An aspartate on a surface loop was the most distinctive residue of this site, with a glutamine next door and a short, partly hydrophobic helix just before it. The target was an AB hydrolase-1 domain-containing protein from an Actinomycetes bacterium, and the binder was a nanobody, numbered here sequentially along its chain. Every structure and binding effect you will meet was computed, and none was measured.

The target: MIVLALHGFTRAPHHLDALAIACAEQGWSCLRPELAPRWAPIMMNSTLHLNAISRRIAPRLQDEPVTIVGHSAGAAAGAWLATQLIQQQVNINGIVMVDGNDSPNHLIEKAWPLLQDTTIRAVLAPPSPCNRQGMLQKFLDENRPGITTVIPGSGHGDIEVLPSQMYRRICGDTSTSETKQQVLNAVLSAIEDIQEIS

The starting nanobody: QVQLQESGGGLVQAGGSLRLSCAASGTGFRLLTAGWYRQAPGKEREFVAAISSSGRTKYADSVKGRFTISRDNAKNTVYLQMNSLKPEDTAVYYCAVVVRSLVTGKAGLYWGQGTQVTVSS

The two are predicted to dock like this:
Amino acid sequence: MIVLALHGFTRAPHHLDALAIACAEQGWSCLRPELAPRWAPIMMNSTLHLNAISRRIAPRLQDEPVTIVGHSAGAAAGAWLATQLIQQQVNINGIVMVDGNDSPNHLIEKAWPLLQDTTIRAVLAPPSPCNRQGMLQKFLDENRPGITTVIPGSGHGDIEVLPSQMYRRICGDTSTSETKQQVLNAVLSAIEDIQEIS
Amino acid sequence: QVQLQESGGGLVQAGGSLRLSCAASGTGFRLLTAGWYRQAPGKEREFVAAISSSGRTKYADSVKGRFTISRDNAKNTVYLQMNSLKPEDTAVYYCAVVVRSLVTGKAGLYWGQGTQVTVSS
């Protein structure tokens, strides 16, 4: 199985190093494309740019089932990429949304009608500015109840390897090593659950 | 290989009804999610309705209460019943289907060629 791991807005593939290490321990491959150059982070919200990424990565994804794991804006990019990769005959097992947001370009909303038979799980932090006060949780609870897990005390950036003072200041994160581990364990459990359903 | 045959479009007066059909033909696949999108001249393609393999439906706000999506799994066919049609419903309607290959297990997304719906005032 391949885990397609998608970083958040203004972030980079290496911020998901803890997830990649955990995938390796499970015997899973982890592919971590750069969704936007550092100088133009807004590009990860562009369907044209994401379509080009899908064509570039699809050949590497053809021979194994793929689970998408998207953090923050990477959840929105992941939902859109799922529709494009399915069109390119990639076997998408499902999507794990890690404290996700829909993008300003509404990528989750645009993808949603075509993902009705795609397994989705969400691992969420409590409401904060960085998850738009739990807006994705409300959407998922209304449209597909029973797929969300909220990790009490966790922060928006807890899936990432390095705590940032910017996460504390911008998102209000009060993260500890325990909440980071709880988030990682919940993401791994969601991947396993998707794999067993597939 | 999956082929989509769309039918049921045409010209109708405002307040009238049309029923669109999209038949997925071919062998060795299971029909999963299917739906309808539409595109008016000079506008982006927009979502209309979708139905999951379990029968769960979703509608655009602009068509709720007027349009009904349904499916016949024995015929691999999806229907869009369009009632109380308005001039703003004038568009080319495209069927979209997600299938799963019974041979490879891979999913695929296929689009119809489109059928014109014209609602005169």

That aspartate was Asp117. In the starting model, the binder's Thr33 in CDR1 and Ser53 in CDR2 hydrogen-bonded to it, while Leu32 packed against it. The binder's framework covered the target's Pro113 and Leu114, and CDR3 reached toward the target's Gln62 and Ile86.

When the first step introduced Leu32Ile and Thr33Ser, the predicted complex was weaker. Both binder residues now only grazed the target, and the hydrogen bonds from positions 33 and 53 to Asp117 disappeared. Serine kept the hydroxyl, so perhaps threonine's methyl or leucine's shape had held this region in place. The start remained the running best.

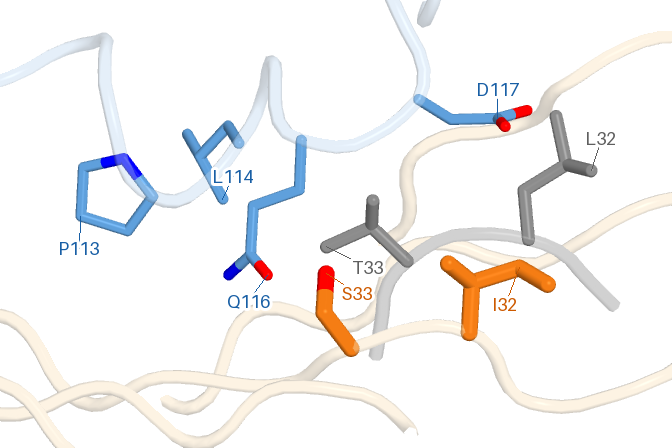
Thr33Ser and Leu32Ile near the target's Gln116 and Asp117, with old side chains gray, new ones orange and target residues blue. Dashes in these pictures mark polar contacts in a single prediction; the text goes by what most predictions agree on, which may be fewer bonds.

Ser53Arg with Lys106Met presumably made the binder inferior to the running best. Arg53 kept only its backbone hydrogen bond to the target's Asp117, despite their opposite charges. In CDR3, methionine could not replace lysine's hydrogen bond to the target's Gln62 backbone. Either loss could have mattered.

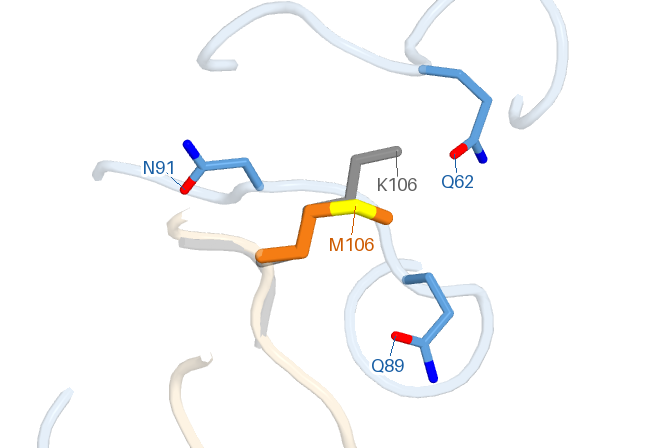
Lys106Met beside the target's Gln62, Gln89 and Asn91.

For Thr33Asn with Lys106Arg, predicted affinity was severely compromised. The model found no reliable placement for the binder, leaving no new contacts to inspect. Threonine's hydrogen bonding to the target's Asp117 may have been hard to imitate, but the swaps were not separated.

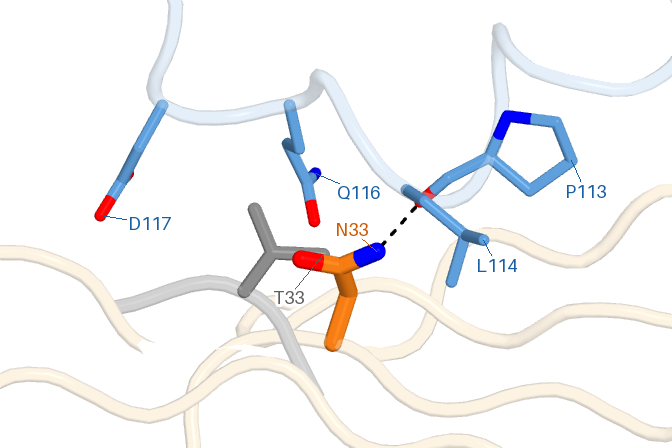
Thr33Asn beside the target's Gln116 and Asp117.

Next came Ser52Gly and Lys58Tyr in CDR2, and the computed outcome was an improvement. Lysine had packed on the target's Trp112; tyrosine covered Pro113 too, plausibly because an aromatic ring suited those nonpolar rings. Glycine gave up serine's packing on the target's Gln116. This pair became the running best.

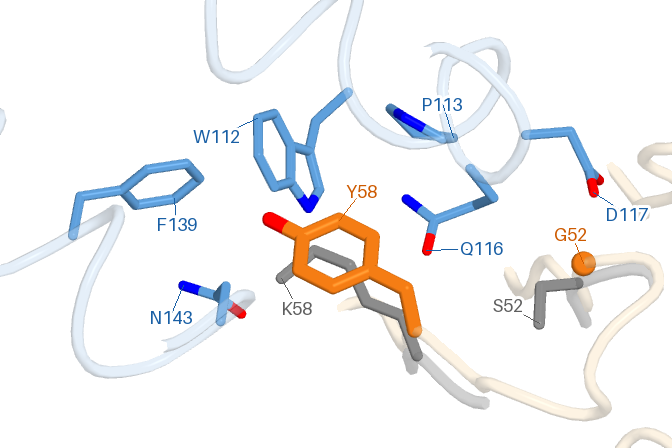
Lys58Tyr and Ser52Gly near the target's Trp112, Pro113 and Gln116.

With Leu32Phe and Tyr58Pro, the binder was predicted to hold the target far less firmly. Phe32 still packed on the target's Asp117, but Pro58 traded Trp112 and Pro113 for Gln116, and the binder's Arg100 lost its hydrogen bond to the target's Asn91. Proline, lacking a backbone NH, may also have disturbed its strand.

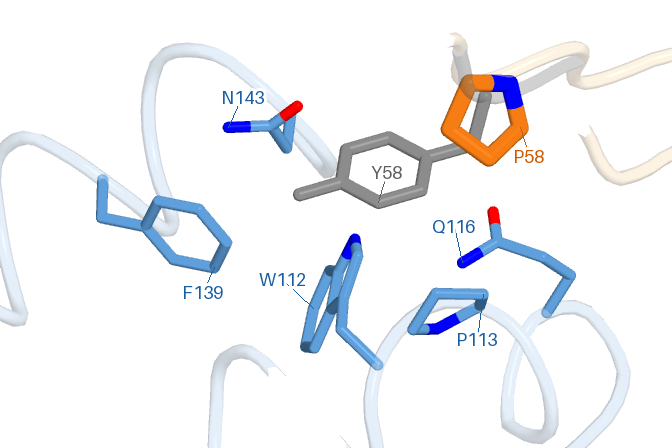
Tyr58Pro near the target's Trp112, Pro113 and Gln116.

When Arg56Glu and Tyr58Thr went in, the modelled complex was much weaker. Glu56 lost arginine's hydrogen bond to the target's Gln116 backbone, and Thr58 made no lasting contact. The binder shifted, breaking Thr33's bonds to Asp117. Arg56 had sat near the target's like-charged Arg144, yet reversing that charge did not rescue the pair.

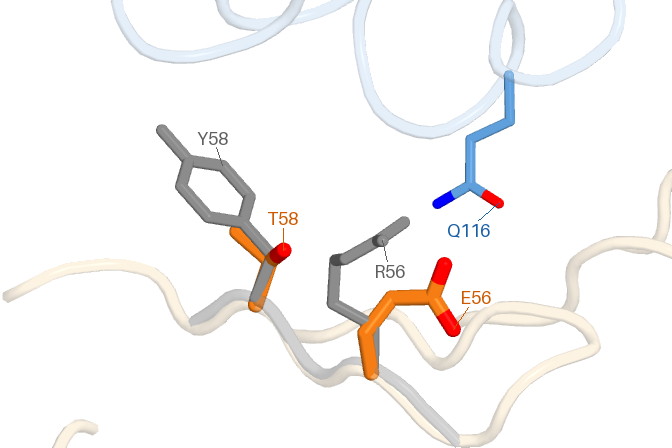
Tyr58Thr and Arg56Glu near the target's Gln116, with the old binder laid onto the new pose.

Tyr58Val with Gly105His presumably made the binder superior to the running best. Valine still packed on the target's Trp112, exchanging Pro113 for Gln116, so a ring was apparently unnecessary. His105 in CDR3 only brushed the target's Asn91, as glycine had. The contacts did not readily explain the gain. Both swaps were carried forward.

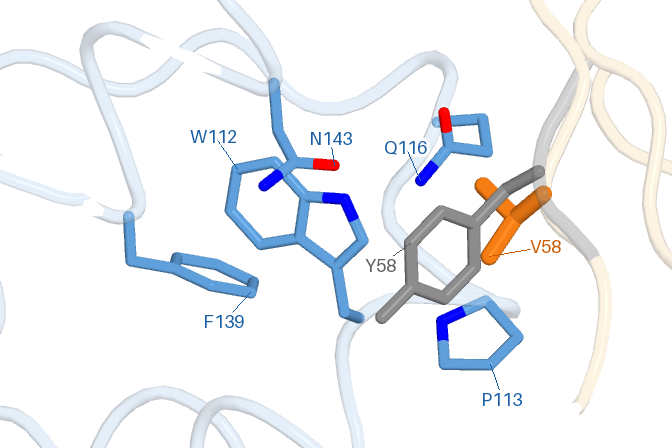
Tyr58Val near the target's Trp112, Pro113 and Gln116.

Expected affinity for Thr33Tyr with Arg56Tyr was badly compromised, and no dependable pose emerged. Both original residues had hydrogen-bonded to the target's loop at Gln116 and Asp117. Bulky rings probably could not reproduce that geometry.

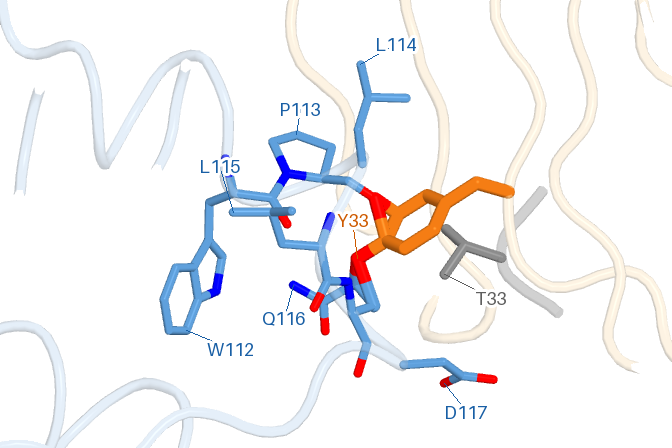
Thr33Tyr beside the target's Leu114, Gln116 and Asp117.

The following step made the swaps Gly52Arg and Val58Pro, and predicted binding declined steeply. The binder could not be placed with confidence. Glycine had lain just against the target's Gln116 and Asp117, where arginine may not have fitted, and proline again replaced a residue that packed on Trp112.

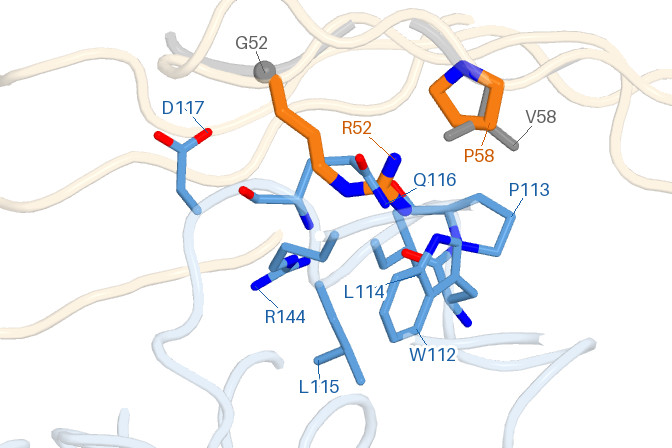
Gly52Arg and Val58Pro near the target's Trp112, Gln116 and Asp117, with the variant laid onto the earlier pose.

With Leu32Ala and Gly52Leu, the modelled binder held the target much less firmly, and its position was again uncertain. Alanine shortened a side chain that had packed on the target's Asp117, while leucine added bulk beside the same loop. A gap, crowding or both could have been responsible.

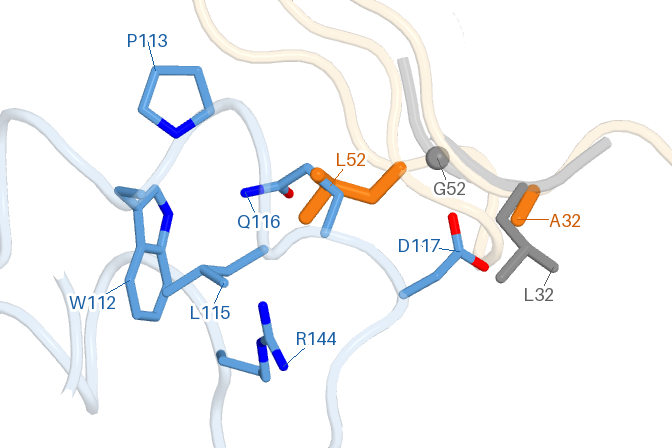
Gly52Leu and Leu32Ala near the target's Gln116 and Asp117, with the variant laid onto the earlier pose.

Introducing Thr33Asp and Ser53Arg left the predicted complex far weaker. Asp33 hydrogen-bonded to the target's backbone at Gln116 and Asp117, but lost threonine's bond to the Asp117 side chain and its packing on Leu114. Arg53 made no steady contact. An acid facing an acid was likely a poor replacement for a hydroxyl.

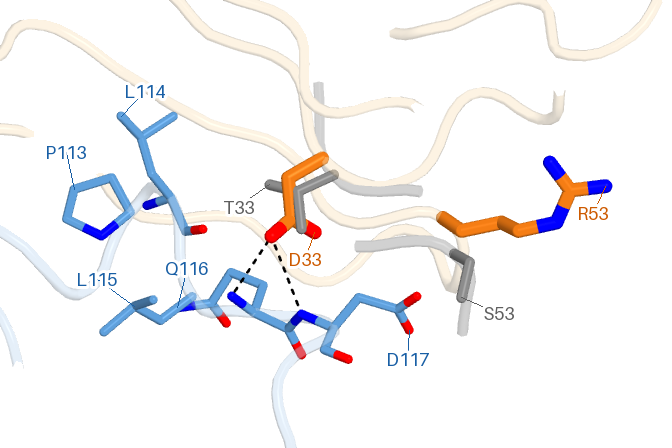
Thr33Asp and Ser53Arg beside the target's Leu114, Gln116 and Asp117.

In CDR3, Lys106Leu with Ala107Tyr presumably left the binder far inferior to the running best, with no trustworthy pose. Leucine could not supply lysine's hydrogen bond to the target's Gln62, and tyrosine may have been too broad where alanine had rested on the target's Ile86.

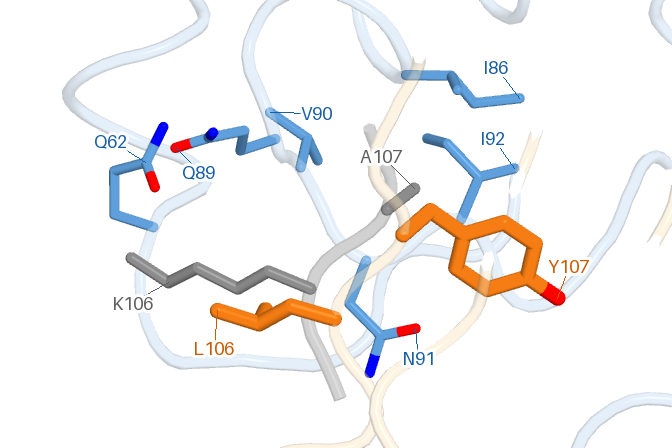
Ala107Tyr and Lys106Leu near the target's Gln62, Ile86 and Gln89.

Computed affinity for Val58Trp with Lys106Arg was heavily compromised. Tryptophan reached the target's Trp112, Pro113 and Asn143, while arginine left Gln62 and Gln89 for Asn91. The binder's Arg56 lost its bond to the Gln116 backbone, and Ala107 came off Ile86. The large indole may have gained contact at the expense of fit elsewhere.

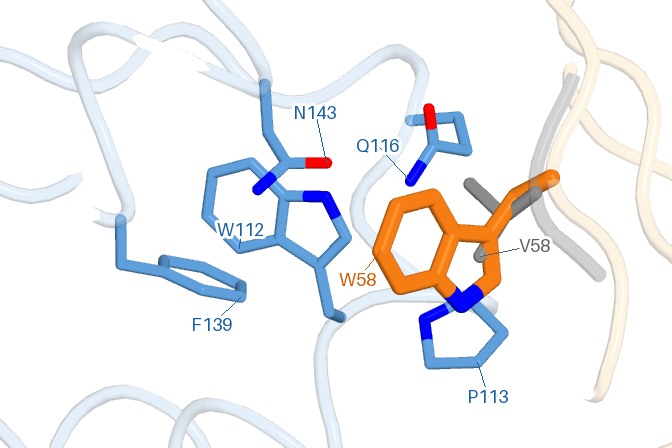
Val58Trp near the target's Trp112, Pro113 and Asn143.

Then came Thr33Ile and Gly108Val, and the predicted outcome was a sharp decline, without a convincing pose. Isoleucine kept threonine's branching but removed the hydroxyl facing the target's Asp117. Valine added bulk where the CDR3 glycine had skimmed the target's Ile86. Either might have unseated the binder.

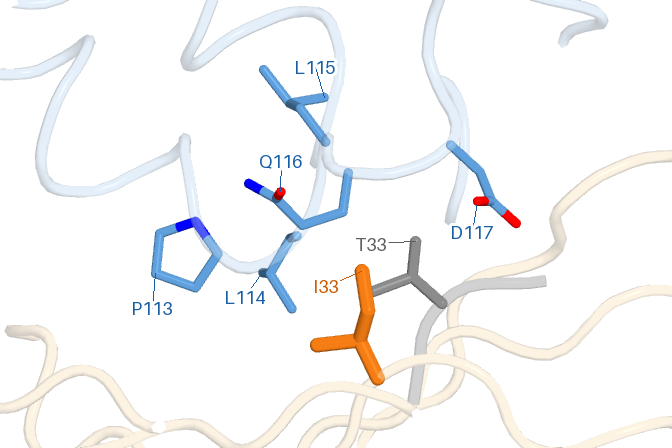
Thr33Ile beside the target's Leu114, Gln116 and Asp117.

With Lys106Arg and Ala107Met, the binder was expected to hold the target more firmly. Arginine hydrogen-bonded to the target's Gln62 backbone, packed on Gln62 and Gln89, and added a salt bridge to Asp63. Flexible methionine extended alanine's contact with Ile86 to Asn91 and Ile92. This became the running best. Notice that the same arginine had appeared in much weaker pairs, so its value seemed to depend on its partner.

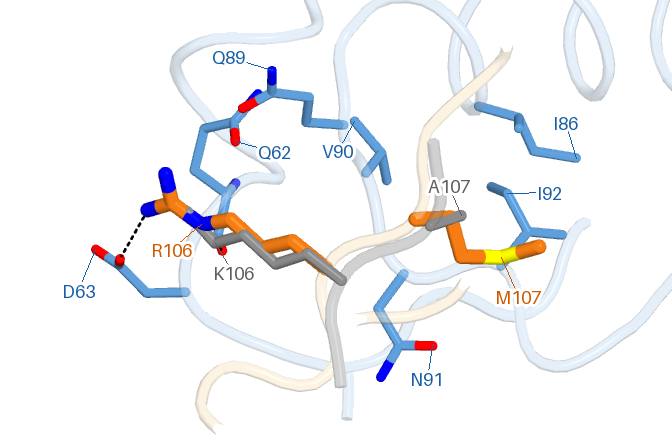
Lys106Arg and Ala107Met near the target's Gln62, Asp63, Ile86 and Ile92.

When Leu32Lys and Ser53Lys were introduced, the computed complex was weaker. Neither lysine formed a salt bridge with the target's Asp117: Lys32 simply packed on it, and Lys53 kept only the backbone hydrogen bond. The binder's Arg106 also lost its bond to the Gln62 backbone. Positive charge apparently did not substitute for a well-placed hydroxyl.

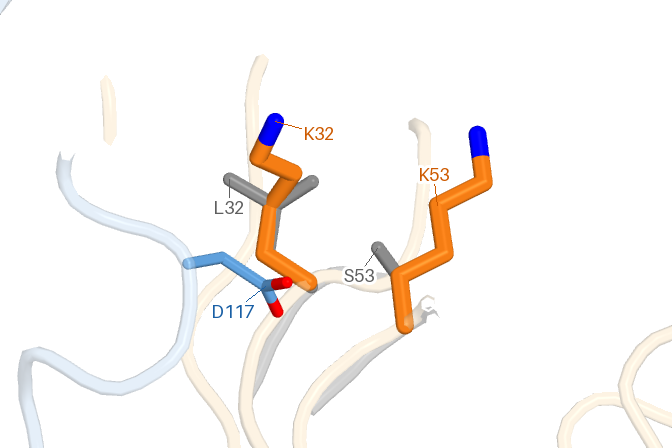
Ser53Lys and Leu32Lys beside the target's Asp117.

The best design overall therefore carried Ser52Gly, Lys58Val, Gly105His, Lys106Arg and Ala107Met. It was predicted to bind far better than the start, with a confidently modelled interface.

Its sequence: QVQLQESGGGLVQAGGSLRLSCAASGTGFRLLTAGWYRQAPGKEREFVAAIGSSGRTVYADSVKGRFTISRDNAKNTVYLQMNSLKPEDTAVYYCAVVVRSLVTHRMGLYWGQGTQVTVSS

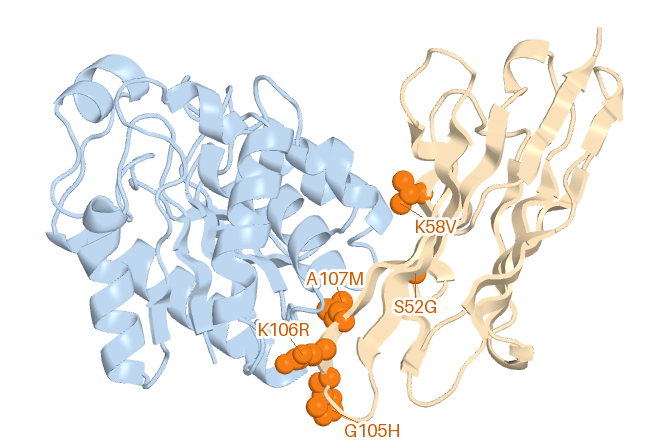
The whole final complex, with the target pale blue, the binder pale orange and side chains that differ from the start as orange spheres.

So what did this target want? Because swaps came in pairs, each preference remained an inference. Around the target's Asp117, the predictions favored small hydroxyl side chains, the binder's Thr33 and Ser53, with Leu32 packing alongside. Near the target's Gln116, they favored glycine at binder position 52, a hydrogen-bonding arginine at 56 and compact valine at 58. The binder's Tyr37, Phe47, Ala50 and Leu109 supplied largely nonpolar cover for the target's Pro113 and Leu114.

In CDR3, the predictions favored Arg106 reaching the target's Gln62 and Asp63 together with Met107 against Ile86 and Ile92, while Arg100 hydrogen-bonded to Asn91. They argued against replacing Thr33, crowding position 52, putting proline or tryptophan at 58, making 106 nonpolar, or aiming long basic side chains at Asp117 on charge alone.